The target is a YybH family protein from Bacteroidota, possibly a single domain of it.

Target sequence: MDSVASHFAEDCIQLPPNQPPIIGNENFKEVWNQNIQIGQWDFDLRTEKVKASGDLATEYGTYTLSFTPNENSPIPAMTDHGSYVVLWEKIDQEWKVLWDAPVSDLPLPGSGPELSPEE

Starting minibinder: QSPYPIFSAMRILARSLALTATAGALSAQDDGEDLRQAALDAAEELIENDDGLREAFPNAEILSLEVEEEDDDSFTVRVRIRIR

A model of the two together, with the target as the first chain:
Amino acid sequence: MDSVASHFAEDCIQLPPNQPPIIGNENFKEVWNQNIQIGQWDFDLRTEKVKASGDLATEYGTYTLSFTPNENSPIPAMTDHGSYVVLWEKIDQEWKVLWDAPVSDLPLPGSGPELSPEE
Amino acid sequence: QSPYPIFSAMRILARSLALTATAGALSAQDDGEDLRQAALDAAEELIENDDGLREAFPNAEILSLEVEEEDDDSFTVRVRIRIR
């Protein structure tokens, strides 16, 4: 996972759907390691467009995934598909992810908690 | 709160291999090199050399990679990567 994290800027920002931002490539590694222990993830990823100007680049793409739980999983089998946008920056002659924002096509389970209308 | 924060993190992780291919292509575009080969080399190097990735996803592989260059500062990459 260290090589994977090295493609992200040290202070990169990942914006997972319906969650607070995850800041810093070190914070990603523990979450990643825990996720690989609960089942099998199968991803198809497709970069659709990259546009670069100087030391900045933008990327748009799409993905599909399926998850097959093992006996330790707290979550059921599922599939997902969606899109993503990434901002890249060239730092010391290496391209690194600065911002990463996936967008799922699926409706969220439960739509989140409902706040009282009287508030 | 979202009941599935794990799913969001895994979407991010899975994209790291495709992002590595994109980084290879971006670097090759700067240097005027073959974008497709550079993207392929970068993704294959990651799969072969990251001990954590190999331990977590021993069957990760690049299923296909195509690059269409434009004569300016843009290109299209289509990479299919299976991570499992």
């Amino acid at each position: 996972m260290d090589s994977v994290a090295s493609h992200f800027a040290e202070d990169c920002i990942q914006l997972p759907p319906n969650q607070p931002p995850i800041i810093g490539n070190e914070n990603f590694k523990e979450v990643w390691n825990q996720n690989i222990q609960i089942g099998q993830w199968d991803f198809d990823l497709r970069t659709e467009k990259v546009k670069a100007s100087g030391d900045l680049a933008t990327e748009y793409g799409t993905y599909t995934l399926s998850f097959t739980p093992n006996e330790n999983s707290p979550i059921p089998a599922m599939t997902d598909h969606g899109s993503y946008v990434v901002l890249w920056e060239k730092i010391d002659q290496e391209w690194k992810v600065l911002w990463d924002a996936p967008v799922s096509d699926l409706p969220l389970p439960g739509s989140g908690p409902e706040l009282s209308p009287e508030e | 709160q979202s009941p599935y924060p794990i799913f969001s993190a895994m979407r991010i992780l899975a994209r790291s291999l495709a992002l590595t291919a994109t980084a290879g292509a971006l670097s090759a575009q700067d240097d005027g090199e073959d974008l497709r080969q550079a993207a392929l080399d970068a993704a294959e190097e990651l799969i072969e050399n990251d001990d954590g990735l190999r331990e977590a996803f021993p069957n990760a592989e690049i299923l296909s990679l195509e690059v269409e260059e434009e004569d300016d500062d843009s290109f299209t990459v289509r990479v299919r990567i299976r991570i499992r």

Every structure and binding effect described here is a computer prediction, not a measurement.

## Variant 1: A9R

What's the binding verdict on A9R? Favorable: binding is predicted to be stronger, and the mutation is carried forward.

In the binder's first helix, A9 rests against target V31, and arginine keeps that contact. Nearby, binder F7 gains contacts with target T79 and D80. The helix may settle a little differently, but R9 itself shows no new partner that explains the gain.

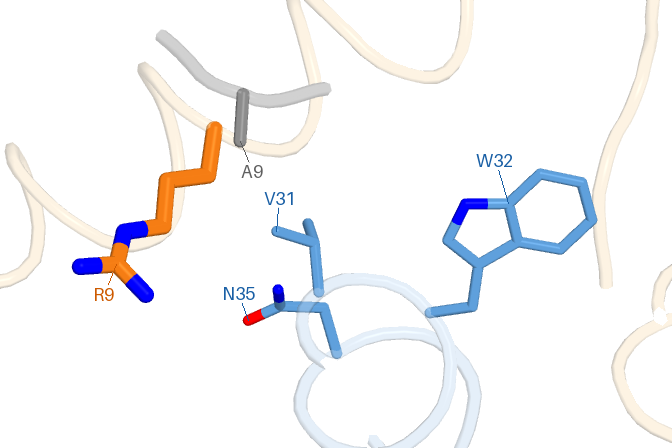
A9R beside target V31, W32 and N35, with the old side chain in gray, the new one in orange and target residues in blue. These views use one predicted model apiece and draw its polar contacts as dashes; a bond that most other predictions lack is treated as absent in the text.

## Variant 2: L13V/R15Y

Would the L13V/R15Y variant outcompete the best design so far for the target? No, the prediction is that it would lose, so neither mutation is kept.

Both sit in the first helix. Valine keeps L13's contact with target W32 and adds target M1 and F28. Tyrosine lies against target L45, Y84, D100 and P102, but gives up R15's contact with target F43 and its salt bridge to D100. New neighbors evidently do not guarantee a better fit, though either mutation could be responsible.

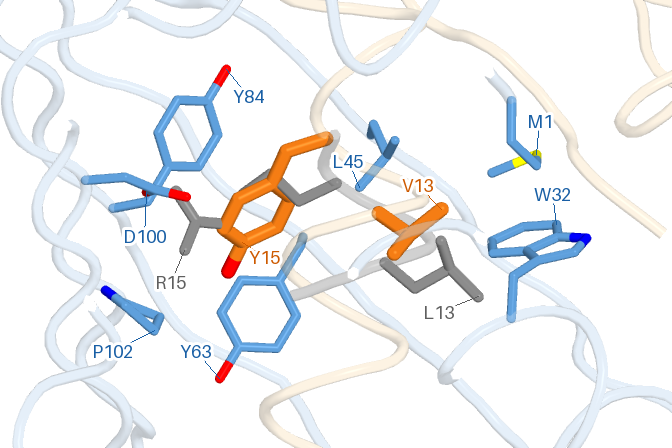
L13V/R15Y among target M1, W32, L45, Y84, D100 and P102.

## Variant 3: T22R

Is this binder improved by T22R? It appears not; predicted binding worsens, and T22 stays.

This first-helix threonine fits against target E59 and W88. Arginine might be expected to pair with the glutamate, but it leaves both partners and touches target V50. The binder shifts, and its L19 loses target F8, suggesting that the site has too little room for so long a side chain.

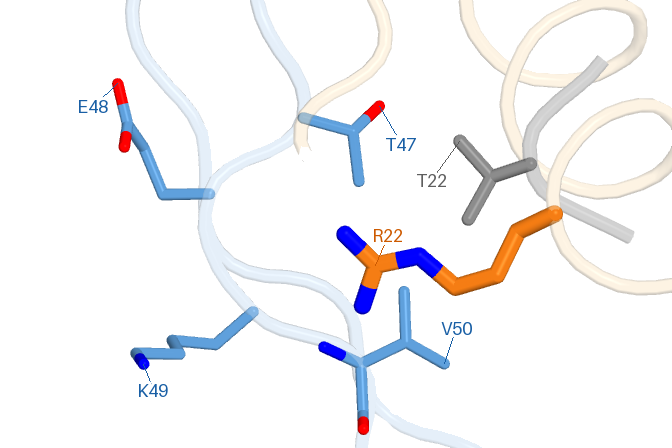
T22R near target T47, E48, K49 and V50, with the old binder laid onto the new pose.

## Variant 4: R15D/L53F

How does R15D/L53F rate as a change to binding? Most likely neutral, by prediction, and the pair is not adopted.

Aspartate removes R15's packing and replaces its salt bridge to target D100 with a close approach of like charges. In the binder's third helix, phenylalanine settles against target W32, which L53 only grazes. Better aromatic packing may offset the charge penalty, but neither mutation is tested alone.

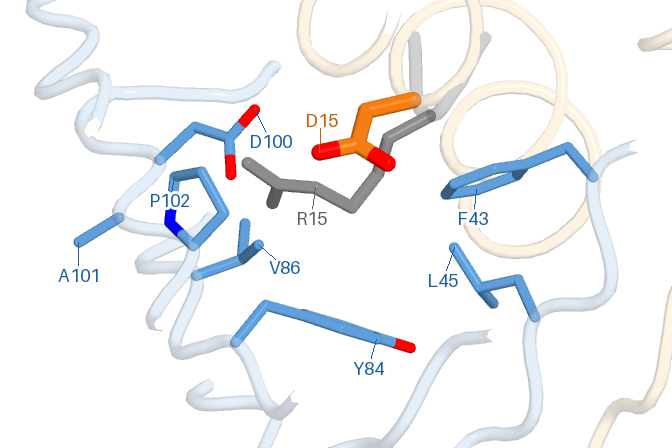
R15D with target F43, L45, Y84 and D100.

## Variant 5: I6P/D30E

What's the likely effect of I6P/D30E? No real change in binding is predicted, so the best design so far stands.

Early in the first helix, proline loses I6's contact with target I75 and finds no lasting replacement. Much farther along that helix, glutamate preserves D30's salt bridge to target K90 and hydrogen bond to target W95. This suggests that the I6 contact is dispensable and that either acid can serve at position 30.

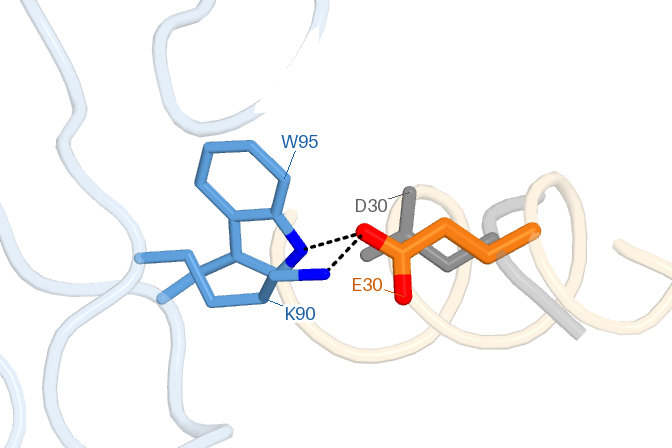
D30E beside target K90 and W95.

## Variant 6: D73N/V77K

What's the verdict on D73N/V77K? Favorable: modelled binding strengthens, and both mutations join the design.

In a binder loop, asparagine keeps D73's backbone pairing with target A52 and adds a hydrogen bond to that residue's backbone. On the binder's second strand, lysine keeps V77's backbone pairing with target T47, while its side chain lies against T47 and hydrogen-bonds to it. Both plausibly reinforce the join along the target's strand, although their shares of the gain cannot be separated here.

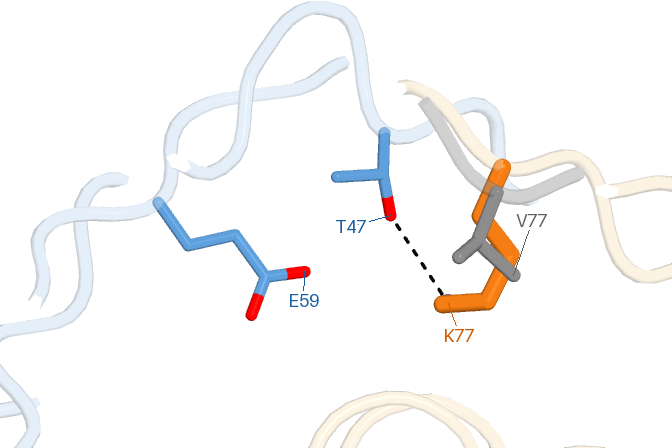
V77K beside target T47 and E59.

## Variant 7: F75P

Would the F75P variant outcompete the best design so far? No, it is predicted to lose by a wide margin, and F75 is retained.

On the second strand, F75 meets target V50 through both side-chain packing and a backbone hydrogen bond. With proline, the binder cannot be placed reliably on the target. Proline has no amide hydrogen to donate and suits strands poorly, so it probably disrupts the pairing as well as removing the aromatic ring.

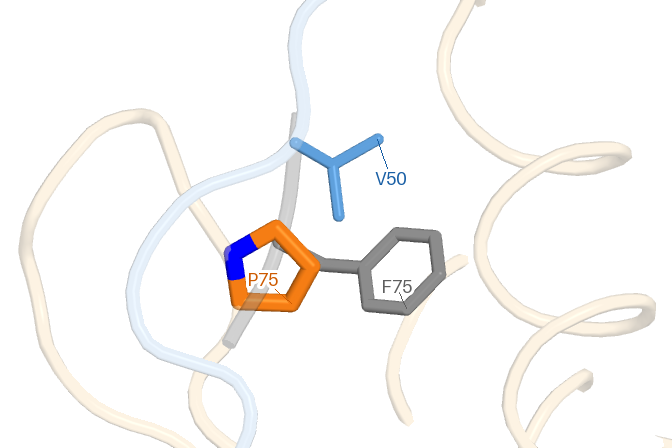
F75P with target V50.

## Variant 8: R11M

Is the binder improved by R11M? It appears not; computed binding is about the same, and R11 remains.

In the first helix, R11 forms a salt bridge with target D80. Methionine trades this for packing against target P17, Y63, L65 and P102. The site offers both an acid and nonpolar surfaces, and the two ways of using it seem roughly equivalent.

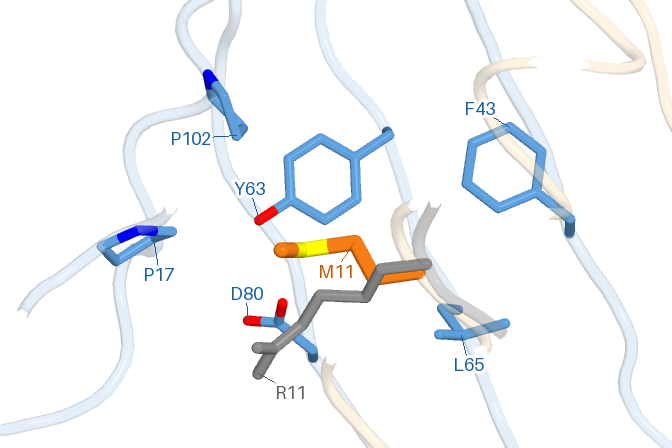
R11M among target P17, Y63, L65, D80 and P102.

## Variant 9: A18P

How does A18P rate as a modification? Most likely very harmful: predicted binding falls sharply, and the mutation is dropped.

Alanine and proline both touch target L45, so that contact does not explain the loss. Position 18 lies in the middle of the first helix, where proline would break a helical hydrogen bond and encourage a kink. Such a distortion could be why distant binder Y4 loses target I75, P76 and M78.

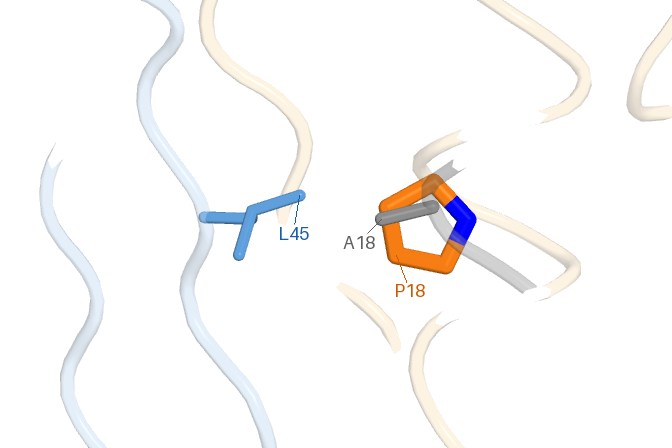
A18P beside target L45.

## Variant 10: T22I/D50S

What's the likely effect of T22I/D50S? A large loss in binding is predicted, and neither mutation is kept.

In the best design so far, first-helix T22 fits against target V50, E59 and W88 and hydrogen-bonds to E59. Binder D50, in a loop, hydrogen-bonds to the backbone of target M1, D2 and S3. Isoleucine lacks threonine's hydroxyl, and serine lacks aspartate's charge and reach. Either loss could matter, but the variant yields no dependable bound structure to inspect.

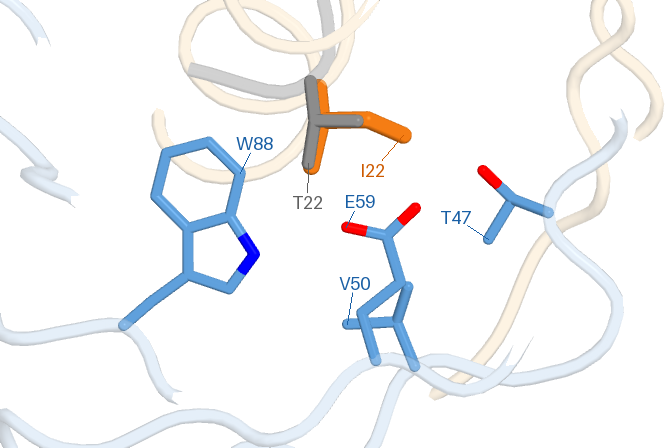
T22I with target T47, V50, E59 and W88.

## Variant 11: A56G/R82K

What's the binding verdict on A56G/R82K? Unfavorable: binding is expected to weaken, so the pair is set aside.

The backbone of third-helix A56 hydrogen-bonds to target Q37, whereas glycine holds no stable contact. Second-strand R82 lies against target Q40 and forms a salt bridge with target D42, while lysine only brushes target W41 and D42. A looser helix, the lost salt bridge or both may account for the decline.

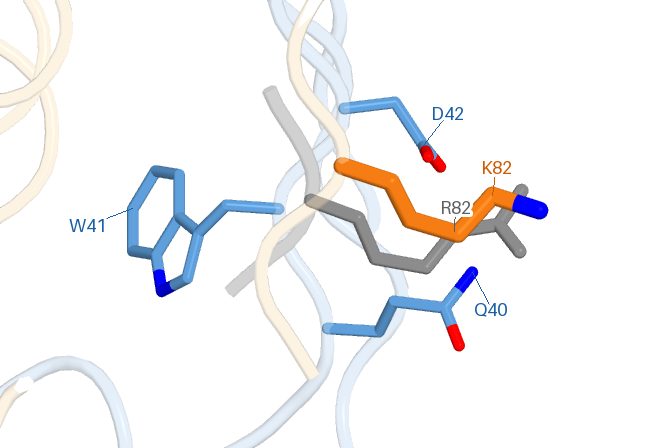
R82K beside target Q40, W41 and D42.

## Variant 12: L13Y/L26A

Would L13Y/L26A beat the best design so far to the target? No, it is predicted to fall far behind, and both leucines stay.

These first-helix residues cover separate nonpolar patches: L13 meets target M1 and W32, and L26 nestles among target V50, A57, W88 and W95. No trustworthy bound arrangement emerges for the variant. Tyrosine may crowd the first patch and alanine may leave the second underfilled, but the two effects are not separated.

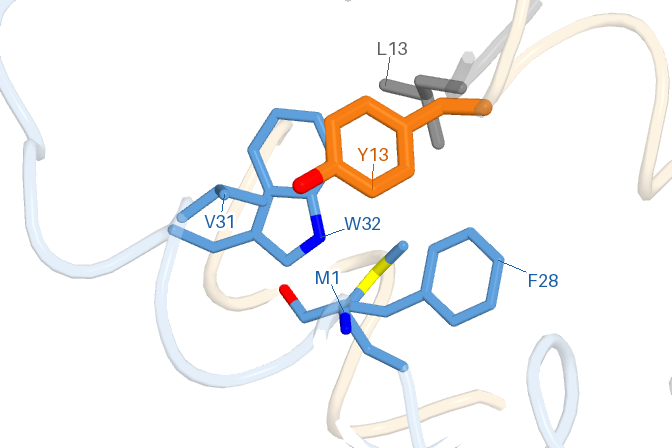
L13Y near target M1, F28, V31 and W32, with the variant laid onto the earlier design's pose.

## Variant 13: D30N

Does D30N improve the binder? It appears not; modelled binding worsens, so D30 is kept.

From the first helix, D30 forms a salt bridge with target K90 and both hydrogen-bonds to and rests against target W95. Asparagine is similar in size but uncharged, and it hardly reaches either. Since glutamate preserves these interactions in variant 5, the negative charge is probably what counts.

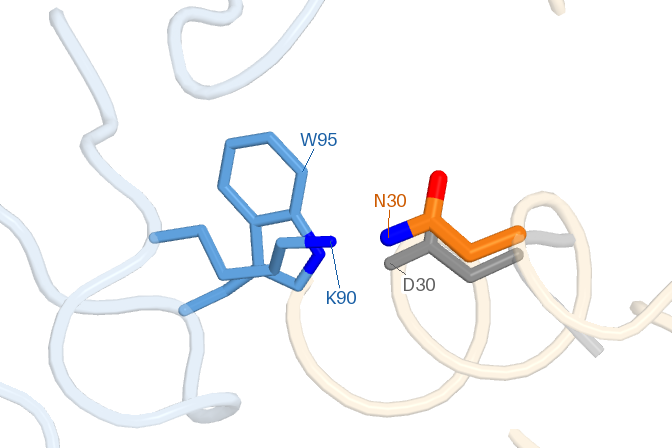
D30N beside target K90 and W95.

## Variant 14: K77L

How does K77L rate for binding? Most likely harmful, according to the prediction, and K77 remains.

Leucine preserves the second strand's backbone pairing with target T47 and still lies against that residue, but it cannot make lysine's side-chain hydrogen bond. The original valine cannot either. That suggests this position benefits from a polar tip, and that V77K contributes to the gain in variant 6.

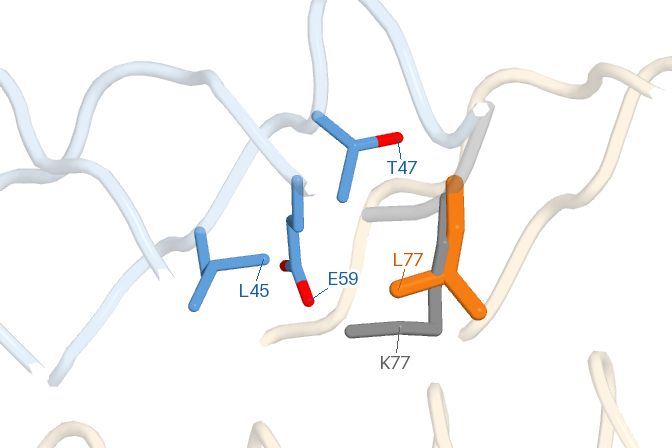
K77L with target L45, T47 and E59.

## Variant 15: I12V

What's the likely effect of I12V? A loss in binding is predicted, and the mutation is not carried forward.

In the first helix, I12 touches target F28. The shorter valine instead meets target Q14, P16 and P102, while binder Y4 moves from target I75, P76 and M78 to target P109. Losing reach toward F28 may matter, but with so much rearranged, the contacts give no clear cause.

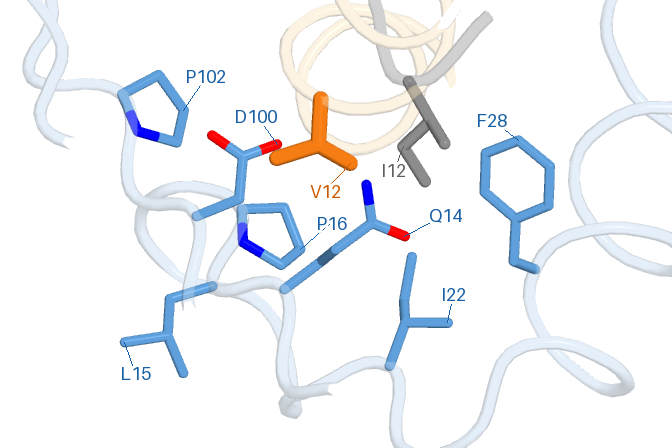
I12V among target Q14, P16, F28 and P102.

## Variant 16: F7Y/L26I

What's the verdict on F7Y/L26I? Strongly unfavorable: computed binding is much weaker, and the variant is discarded.

Both positions are in the first helix. Tyrosine keeps F7's contacts with target W41 and M78, exchanges target L65 and D80 for I75, and hydrogen-bonds to the backbone of target P76. Isoleucine keeps L26's contacts with target V50, W88 and W95 but loses target A57, perhaps because it branches closer to the backbone. This variant alone cannot show which change is costly.

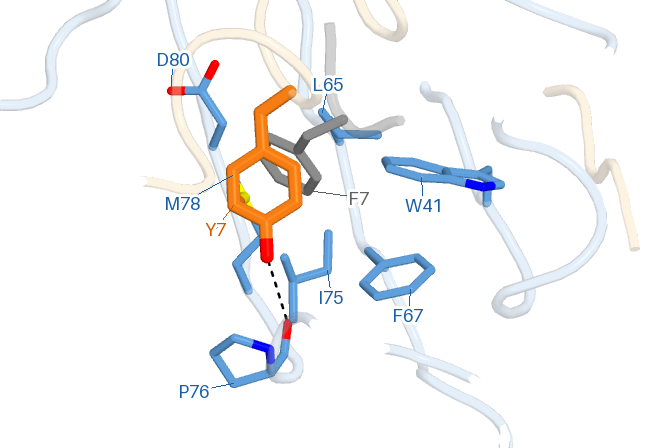
F7Y with target W41, L65, I75, P76, M78 and D80.

## Variant 17: F7Y

Would F7Y alone outcompete the best design so far? Yes, the prediction suggests it would, and Y7 is carried forward.

Tyrosine retains F7's packing against target W41, L65, M78 and D80 and adds a hydrogen bond to the backbone of D80. The hydroxyl seems to provide a polar anchor without sacrificing the ring's fit. This points to L26I, alone or in combination with Y7, as the source of the large loss in variant 16.

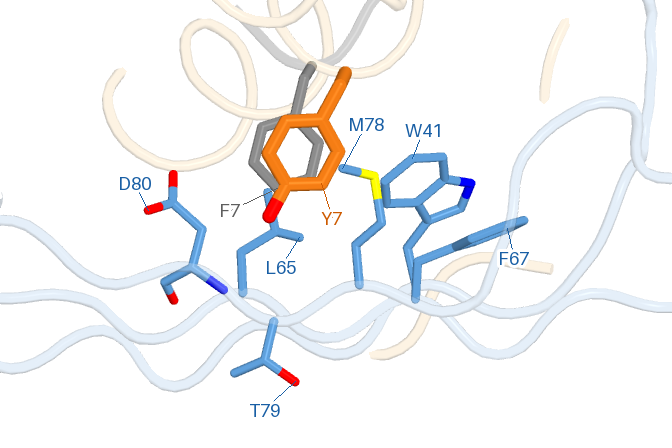
F7Y with target W41, L65, M78, T79 and D80.

## Variant 18: A18N/L19R

Is the binder improved by A18N/L19R? It appears so; predicted binding strengthens, and both mutations are kept.

In the middle of the first helix, asparagine keeps A18's contact with target L45 and adds a hydrogen bond to target Y84. Arginine keeps L19's contacts with target F8, V86 and W88, reaches target Y84 and V97, and forms a salt bridge with target D100. Its hydrocarbon stem apparently stands in for leucine while its charged tip finds the acid. Both mutations add polar bonds to existing packing, and neither can be credited alone.

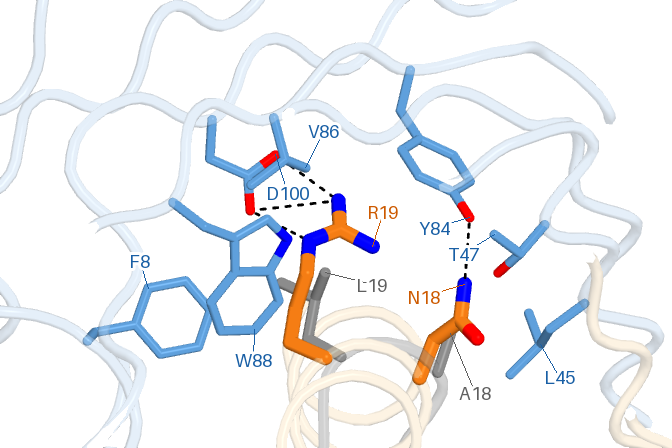
A18N/L19R among target F8, L45, Y84, V86, W88 and D100.

## The resulting design

Which design is best overall? Variant 18, which carries F7Y/A9R/A18N/L19R/D73N/V77K. It is predicted to bind far better than the starting design, and its interface is modelled with confidence.

Final sequence: QSPYPIYSRMRILARSLNRTATAGALSAQDDGEDLRQAALDAAEELIENDDGLREAFPNAEILSLEVEEEDDNSFTKRVRIRIR

In this complex, binder R9 forms a salt bridge with target E30 and a hydrogen bond to the backbone of target V31. Binder Y7 bonds to the backbone of target P76 rather than D80, so its exact partner is uncertain.

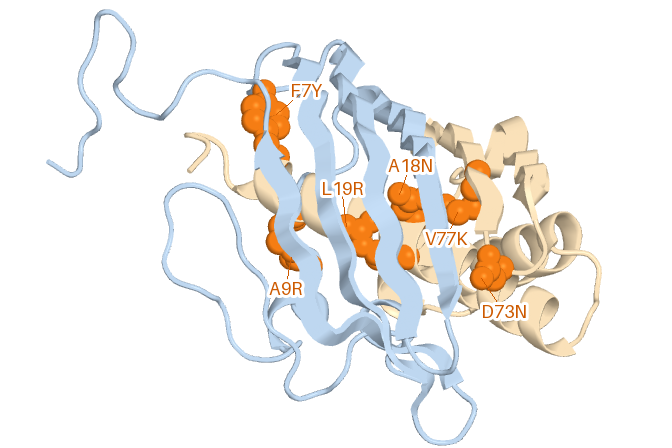
The whole final complex, with the target in pale blue, the binder in pale orange and side chains that differ from the start as orange spheres.

## What does this target want from a binder?

The predictions favor a long helix laid over the target's nonpolar surface, together with a strand paired to its backbone. On the helix, binder Y7 supplies an aromatic ring and a hydroxyl near target W41 and M78. Binder M10, I12 and L13 cover target F28, W32 and F43, and binder L26 fills the patch formed by target V50, A57, W88 and W95. On the strand, binder F75, K77, V79, I81 and I83 pair with target V50, T47, L45, F43 and W41.

Around this core, the predictions favor polar groups that add bonds while preserving packing: a small hydroxyl side chain at binder position 22 for target E59, an acid at 30 for target K90, and lysine at 77 for target T47. Arginine is favored at binder position 9, as is the N18 and R19 pair facing target Y84 and D100. Binder position 11 accepts either arginine or methionine.

They disfavor proline in the middle of the helix or in the paired strand, arginine at binder position 22, an uncharged amide at 30 and leucine at 77. Even conservative swaps deserve caution, since I12V and the variant containing L26I both lose predicted binding, which suggests that shape matters here as well as nonpolar character.